The binder covered a broad, largely hydrophobic surface on a DNA-binding helix-turn-helix protein from Peptostreptococcaceae, reaching from the target's helices across its strands and into the adjoining loops.

The target sequence was MLGERIRNFRKNKSITLQQLSDETGLSIGYISQIERNLVDPSLSSLRKISKSLDIPTYLLMETEKYSDDLTTKSGDVIMMKQPNSTVEYHLLTPMPNETFIPKSLAIKFFLDPKSCDGDFPVIHESEEIVMLEKGEVIIHLPDEDIKLSVGDTTIIKSNIPHIIENLTDDIAIGLSIFTPAIWKFPFSK

The 67-residue minibinder started as MDWLFELLFHLVRLFLTLHGIDFTPKSYSPFDLIVKIGDEEFDVSYDFRNDDLRVERNGKKRFKYDF

Backbone model:
């Protein structure tokens, strides 16, 4: 199962065993044994392989009951927040799975009154479309501020530092769509 | 290897990216995140120094995952 998944992802991306070996530092023989289910790879090896294949590591693992549904029901969204944060995110697009890796990531954000979505401006390669559903926000860019009211939409270009602020006494609710989807994490090796 | 554990790891990294947090460890305390998937809630603590994740399910059932 695991070995077949690795081989399928590798072949679908037209990557040879030699190329995978060169990028991961793992021997061709070891990778071949992994693909044939002759050896169980370490998590460190799986992470090197998944990085080289440009996929999230969890895609190489067996899933017990993960759904392939393309529809995210409102009661089934994945929610994320810090314990004391002023922003909460709901994931609207499905997480990457064996048969489908979305090209875009859509989230809904809930930004508390009198707060920012983070402590520091964020930078990412993805273009970000922001549409406001409730309240109002100000998007702070290097050269300008953009005010969004309900129904307004803007786009933040690739690699432009930005921070979203809610100066009002009401919660702000909006939609952010990232293209390409943010699932590559360049921070540690 | 636990698929759920790696999914939570992925979600922590996604959240850090959305907040512009520098993943390179300097003097950061562990990063805590609350993740809800279906009816289950996870308290996740990420240690930048060791690239290590600790998970508590639903607050009342405590167990830890180490790599």

Its first helix lay along this surface, from target R47 and Y58 at one end to Y89 at the other, while its first strand paired with target M79 and K81. Every structure and every effect of a swap described here was inferred from computer prediction, not measured. Each mutant was built on, and compared with, the best design so far, the parent sequence.

Following H10A, in the binder's helix, predicted affinity was about maintained. The histidine had touched target P56, Y58, M95 and W183, whereas alanine reached only Y58. Binder L14 picked up W183, which may have compensated. The starting design remained the parent sequence.

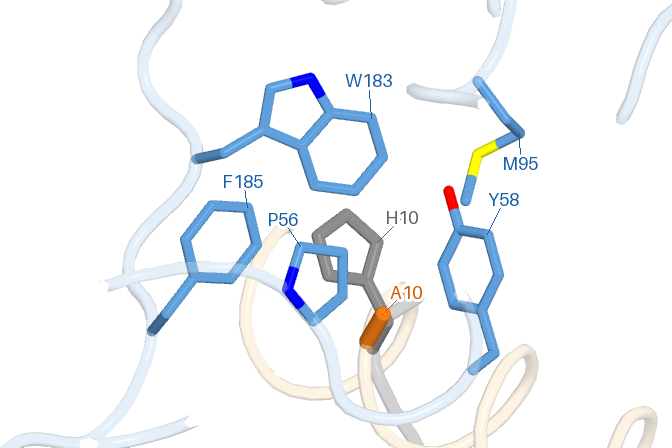
H10A, with the old side chain in gray, the new one in orange and target residues, including P56, Y58, M95 and W183, in blue. Throughout, dashed lines are the polar contacts of just the one model drawn; the discussion ignores those that don't recur across predictions.

The mutant bearing W3Y, R13Q and F15Y in the helix and Y65R in the C-terminal loop outperformed the parent sequence in the prediction. Y15 kept the ring's contacts with target M80, Q82 and Y89, gave up K81 and added a hydrogen bond to Q82, as a hydroxyl allows. Y3 still met target Y58, though without tryptophan's hydrogen bond to its backbone. Q13 kept target F185 but lost F187, and R65 newly reached target L43. No single swap could be credited, and all four went forward as the new parent sequence.

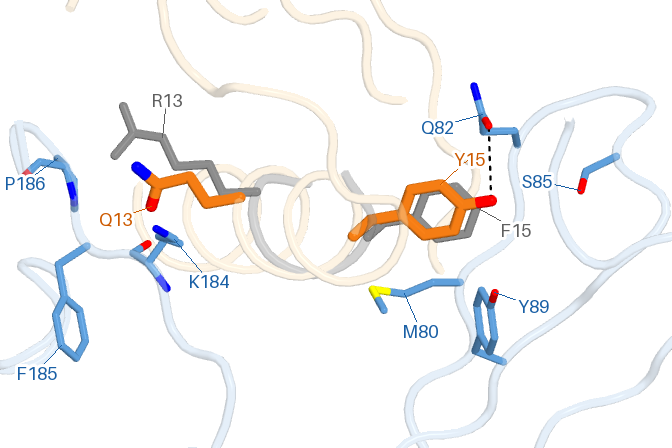
F15Y and R13Q near target M80, Q82, Y89 and F185.

Bearing T17S in the helix, the binder was predicted to bind with much the same strength. Without threonine's methyl group it lost contact with target I182, but serine hydrogen-bonded to the backbone of K184. This looked like an even trade, and T17 stayed.

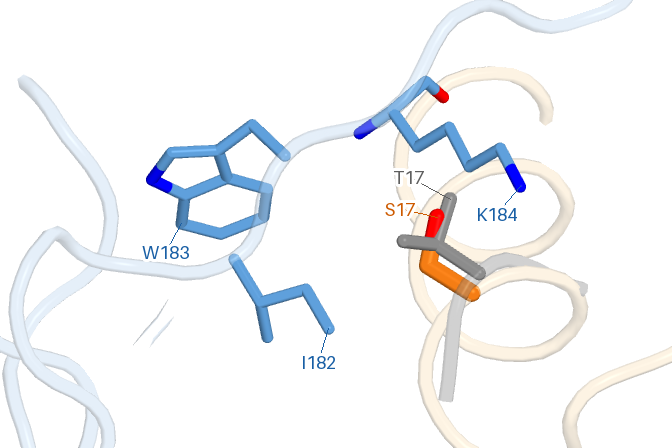
T17S beside target I182, W183 and K184.

With Y15L, T17N and H19N in the helix and F31R in the first strand, predicted binding fell sharply. Leucine lost the hydrogen bond to target Q82, N19 was apparently too short to hold Y89, and R31 only grazed Q82, where phenylalanine had rested. N17 did bond to the backbone of target I182. The weakened grip around Q82 and Y89 was a plausible cause, though no one swap could be blamed.

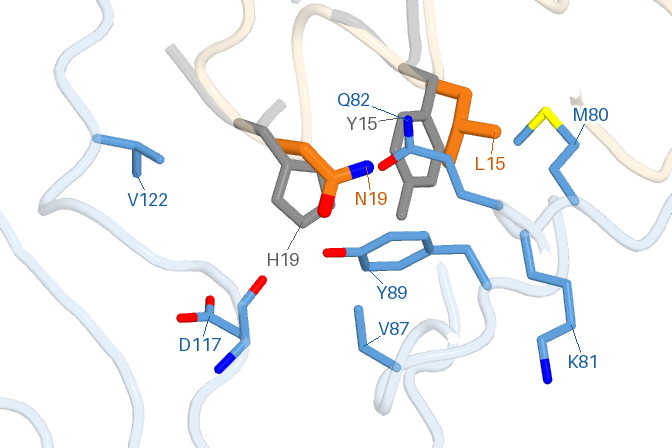
Y15L and H19N near target M80, Q82, Y89 and D117.

Computed affinity after the helix swap L11F held roughly level. Leucine had sat against target M80 and M95, and the larger ring also reached I78 and L91, while binder Y15 lost its hydrogen bond to Q82. This greasy patch seemed to accept extra bulk without rewarding it, and leucine was retained.

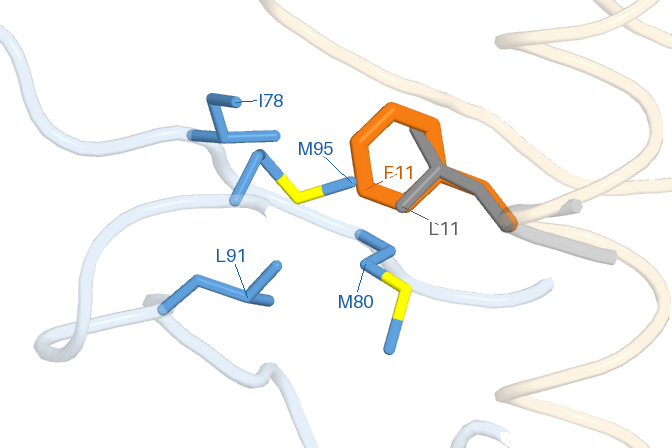
L11F among target I78, M80, L91 and M95.

The binder carrying Q13Y in the helix, F31Y and K36R in the first strand and D66E in the C-terminal loop was predicted to underperform the parent sequence. Y13 added target P186 to its F185 contact, and R36 met M79 just as lysine had. Y31 largely withdrew from target Q82, and position 66 lost its marginal touch on L43. These modest shifts did not clearly explain the drop.

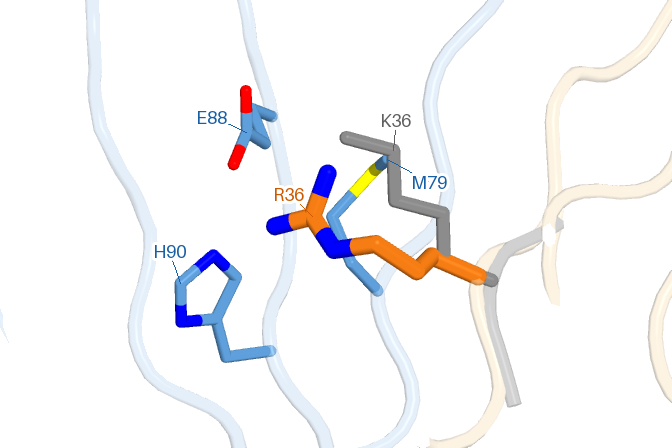
K36R with target M79, E88 and H90.

With H19K, at the end of the helix, the binder was expected to bind more strongly. Like histidine, lysine lay against target Y89 and hydrogen-bonded to it. It also bonded to the backbone of D117, a link present in the starting design but missing from the parent sequence. A long, flexible chain ending in an amine probably served both partners more easily than a short, rigid ring. H19K joined the parent sequence.

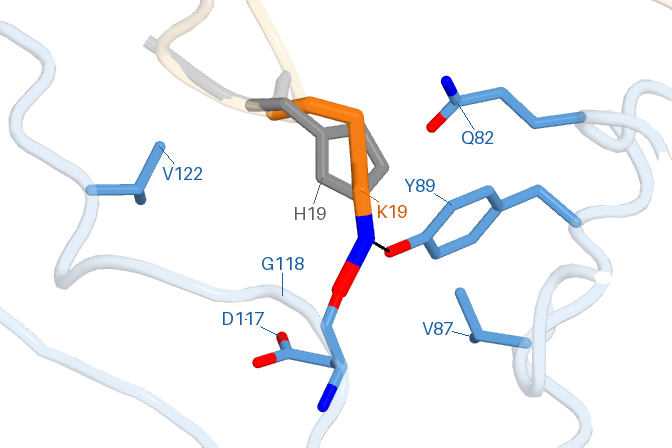
H19K near target Y89, D117 and G118.

For L33V, in the first strand, modelled binding went down. Leucine had leaned on target K81 and Q82, which valine scarcely reached. Nearby, binder Y15 moved its hydrogen bond to the backbone of Q82. Valine generally suits strands, so the likelier problem was its shorter reach.

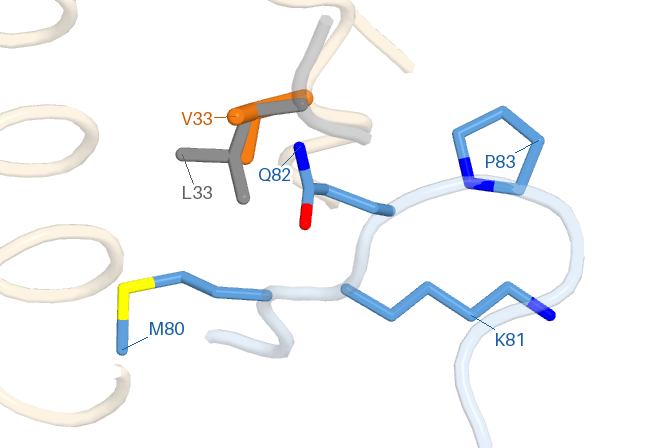
L33V beside target K81, Q82 and P83.

Predicted affinity following D2E and L11A in the helix, with L33R and K36R in the first strand, decreased greatly. The model could not place this binder with confidence, so there were no new contacts to read. In the parent sequence, D2 had only brushed target M61 and K36 had met M79, while L11 had covered I78, M80 and M95, and L33 had lain against K81 and Q82. Removing both leucines may have cost too much hydrophobic contact.

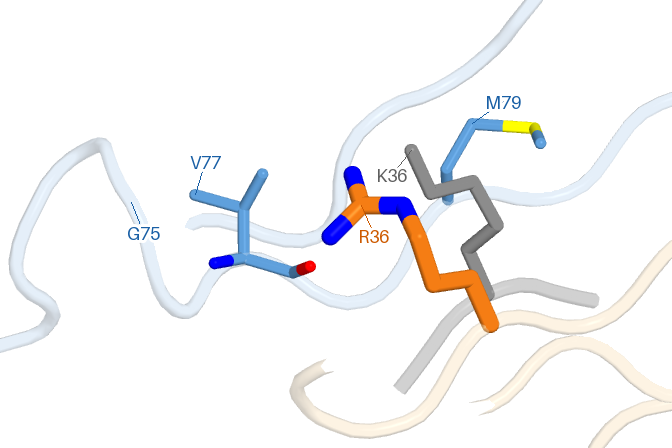
K36R, with the mutant laid onto the earlier design's pose, near target V77 and M79.

The mutant with E6S, Q13Y and L14F in the helix and D51N in the third strand fell short of the parent sequence in the calculation. Serine bonded to the backbone of target Y58 but gave up glutamate's salt bridge with R47 and its contacts with L43 and T57. F14 kept most of leucine's hydrophobic partners but lost target L91. Y13 touched target P186, and position 51 remained barely within reach of R47. The missing salt bridge was a reasonable suspect, but it was not tested alone.

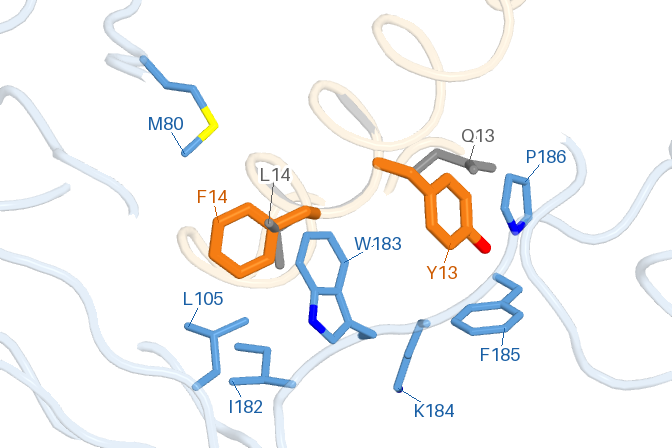
L14F and Q13Y near target M80, L105, I182, W183 and P186.

Bearing F9T, L14V and L18R in the helix and D32E in the first strand, the binder was predicted to bind less strongly. Valine kept target I182 and W183 but no longer reached M80, L91 or L105. T9 traded target R47 for F187, and E32 stayed on P83. R18 retained leucine's contacts with target Y89, I107 and F178 and added salt bridges to D117 and E128. Those bridges may not have repaid the cost of putting a charge among hydrophobic residues while also shrinking position 14.

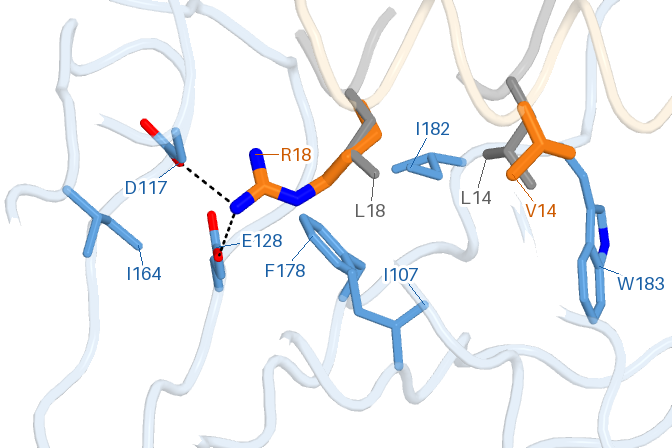
L18R and L14V near target I107, D117, E128, F178 and I182.

With the helix swap L7K, computed binding dropped. Leucine had touched both target Y58 and M95, and lysine kept only M95. Binder F9 also left target R47. A charged side chain seemed a poor replacement for the nonpolar cover that leucine gave the tyrosine ring.

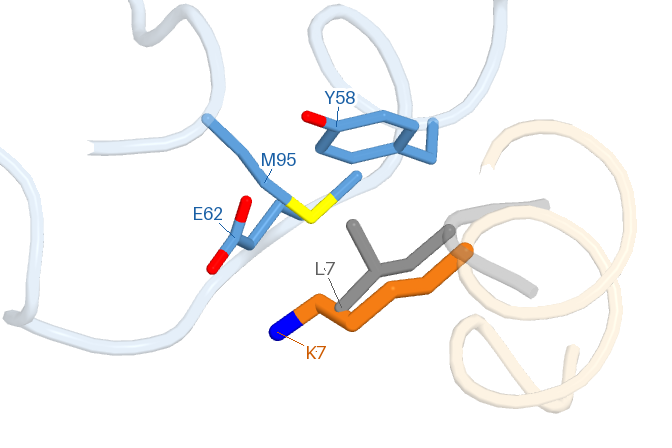
L7K with target Y58, E62 and M95.

Affinity following K36A, in the first strand, was predicted to decrease steeply. Yet alanine kept both the backbone hydrogen bond and the contact with target M79, so the contacts did not explain the loss. Lysine may have contributed through its charge or by supporting the binder's own fold.

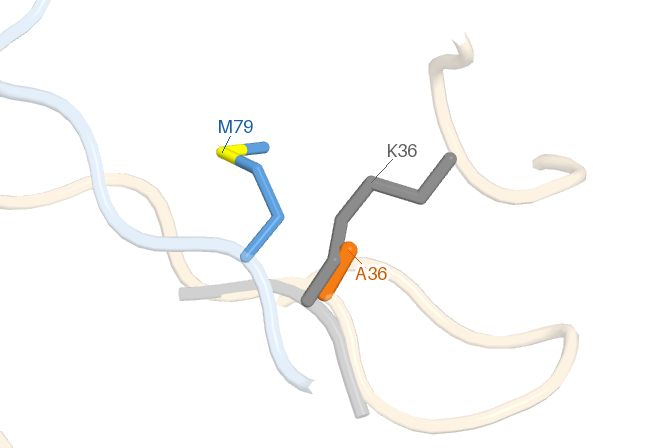
K36A beside target M79.

The binder bearing Y3R, E6Y, L7Q and K19A, all in the helix, fared far worse than the parent sequence in the prediction, and it docked differently. R3 left target Y58 for a salt bridge with E62 and backbone bonds to E64 and K65. Y6 lost the bridge to target R47 and lay against L59 and N97, Q7 kept only M95, and A19 lost Y89 and D117. Both ends of the helix had lost their original holds, which probably accounted for the shift.

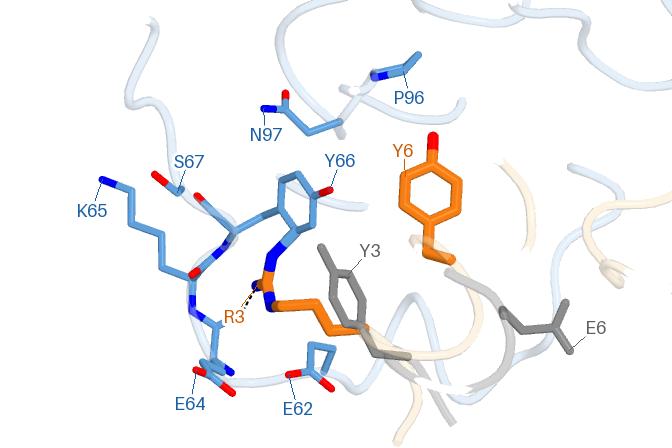
Y3R and E6Y near target E62, E64, K65, Y66 and N97.

Carrying L7E in the helix, I34E in the first strand and the loop swaps G20A and K64A, the binder was expected to bind more weakly. E34 preserved the backbone pairing with target K81 and the contact with P83. A20 settled against target V122, and A64 only skimmed E88. E7, however, all but lost target Y58 and M95. That echoed L7K with the opposite charge, suggesting that position 7 needed a hydrophobic side chain, though the other swaps may have contributed.

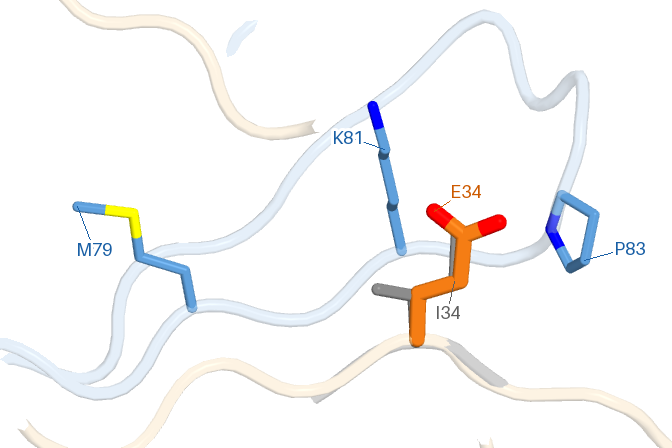
I34E with target M79, K81 and P83.

When H10A was made again, now on the parent sequence containing K19, predicted binding stayed about where it was. Alanine lost target P56 and kept Y58. In both backgrounds, then, the imidazole appeared dispensable, although removing it gained nothing and H10 was kept.

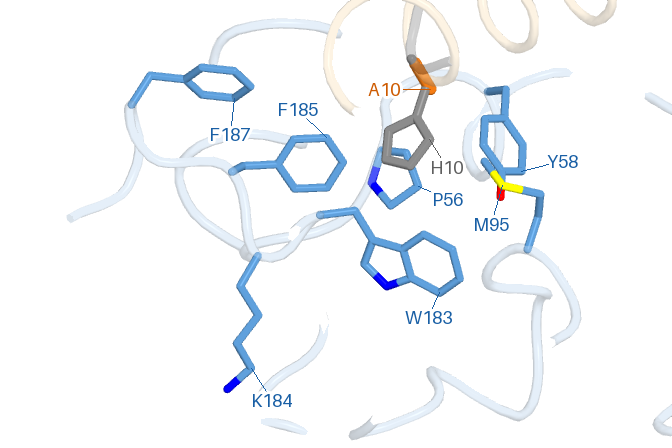
H10A near target P56, Y58, M95 and W183.

Modelled affinity after the helix swap F9Y was essentially unchanged. Either ring rested against target R47, as aromatic rings often do with arginine, and binder D51 gained a salt bridge to the same residue. Neither that bridge nor the hydroxyl brought a clear benefit, so F9 remained.

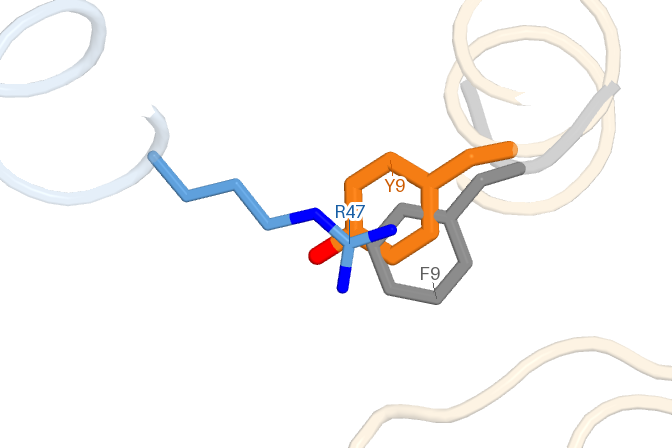
F9Y beside target R47.

The mutant bearing Y15D, in the helix, was computed to underperform the parent sequence. Tyrosine had spanned target M80, Q82 and Y89 and hydrogen-bonded to Q82, but the short, charged aspartate hardly met any of them. Binder K19 also stopped lying against Y89. The ring probably both filled this site and helped to position its neighbor.

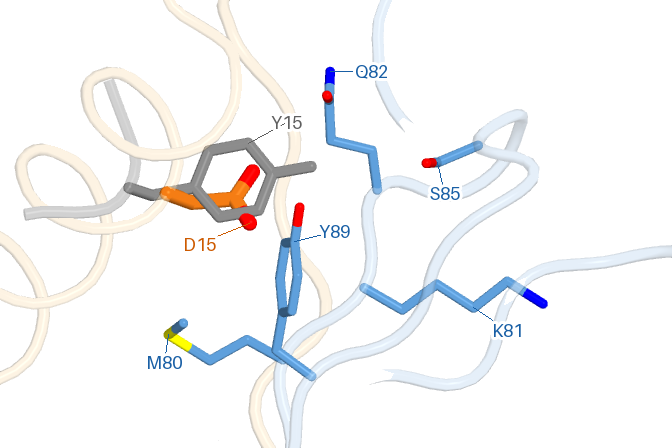
Y15D near target M80, Q82 and Y89.

The best design overall was the H19K mutant, which also carried W3Y, R13Q, F15Y and Y65R. It had a confidently modelled interface and was predicted to bind far better than the start.

Its sequence was MDYLFELLFHLVQLYLTLKGIDFTPKSYSPFDLIVKIGDEEFDVSYDFRNDDLRVERNGKKRFKRDF

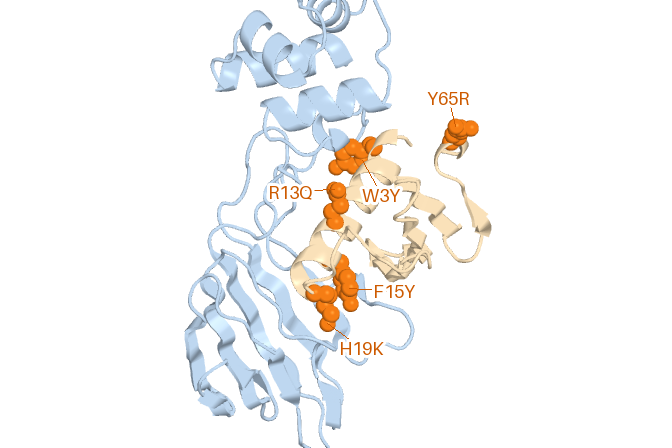
The whole final complex, with the target in pale blue, the binder in pale orange and side chains that differ from the start as orange spheres.

Taken together, the predictions favored a helix with a hydrophobic face and polar anchors at its ends. Along that face they favored leucine at binder position 7 against target Y58 and M95, leucine or phenylalanine at 11 over M80, and tyrosine at 15 among M80, Q82 and Y89. Lysine at 19, linking target Y89 to the D117 backbone, was the only swap shown to help on its own. Binder E6, paired with target R47, and the leucines at 14 and 18 also looked worth keeping, though they were changed only alongside other residues. On the strand paired with target M79 and K81, the predictions favored leucine at binder position 33 and lysine at 36. Positions 9, 10 and 17 tolerated tyrosine, alanine and serine, respectively. The changes to avoid were charges at binder positions 7 and 15 and shorter side chains at 33 and 36, even where the backbone pairing survived.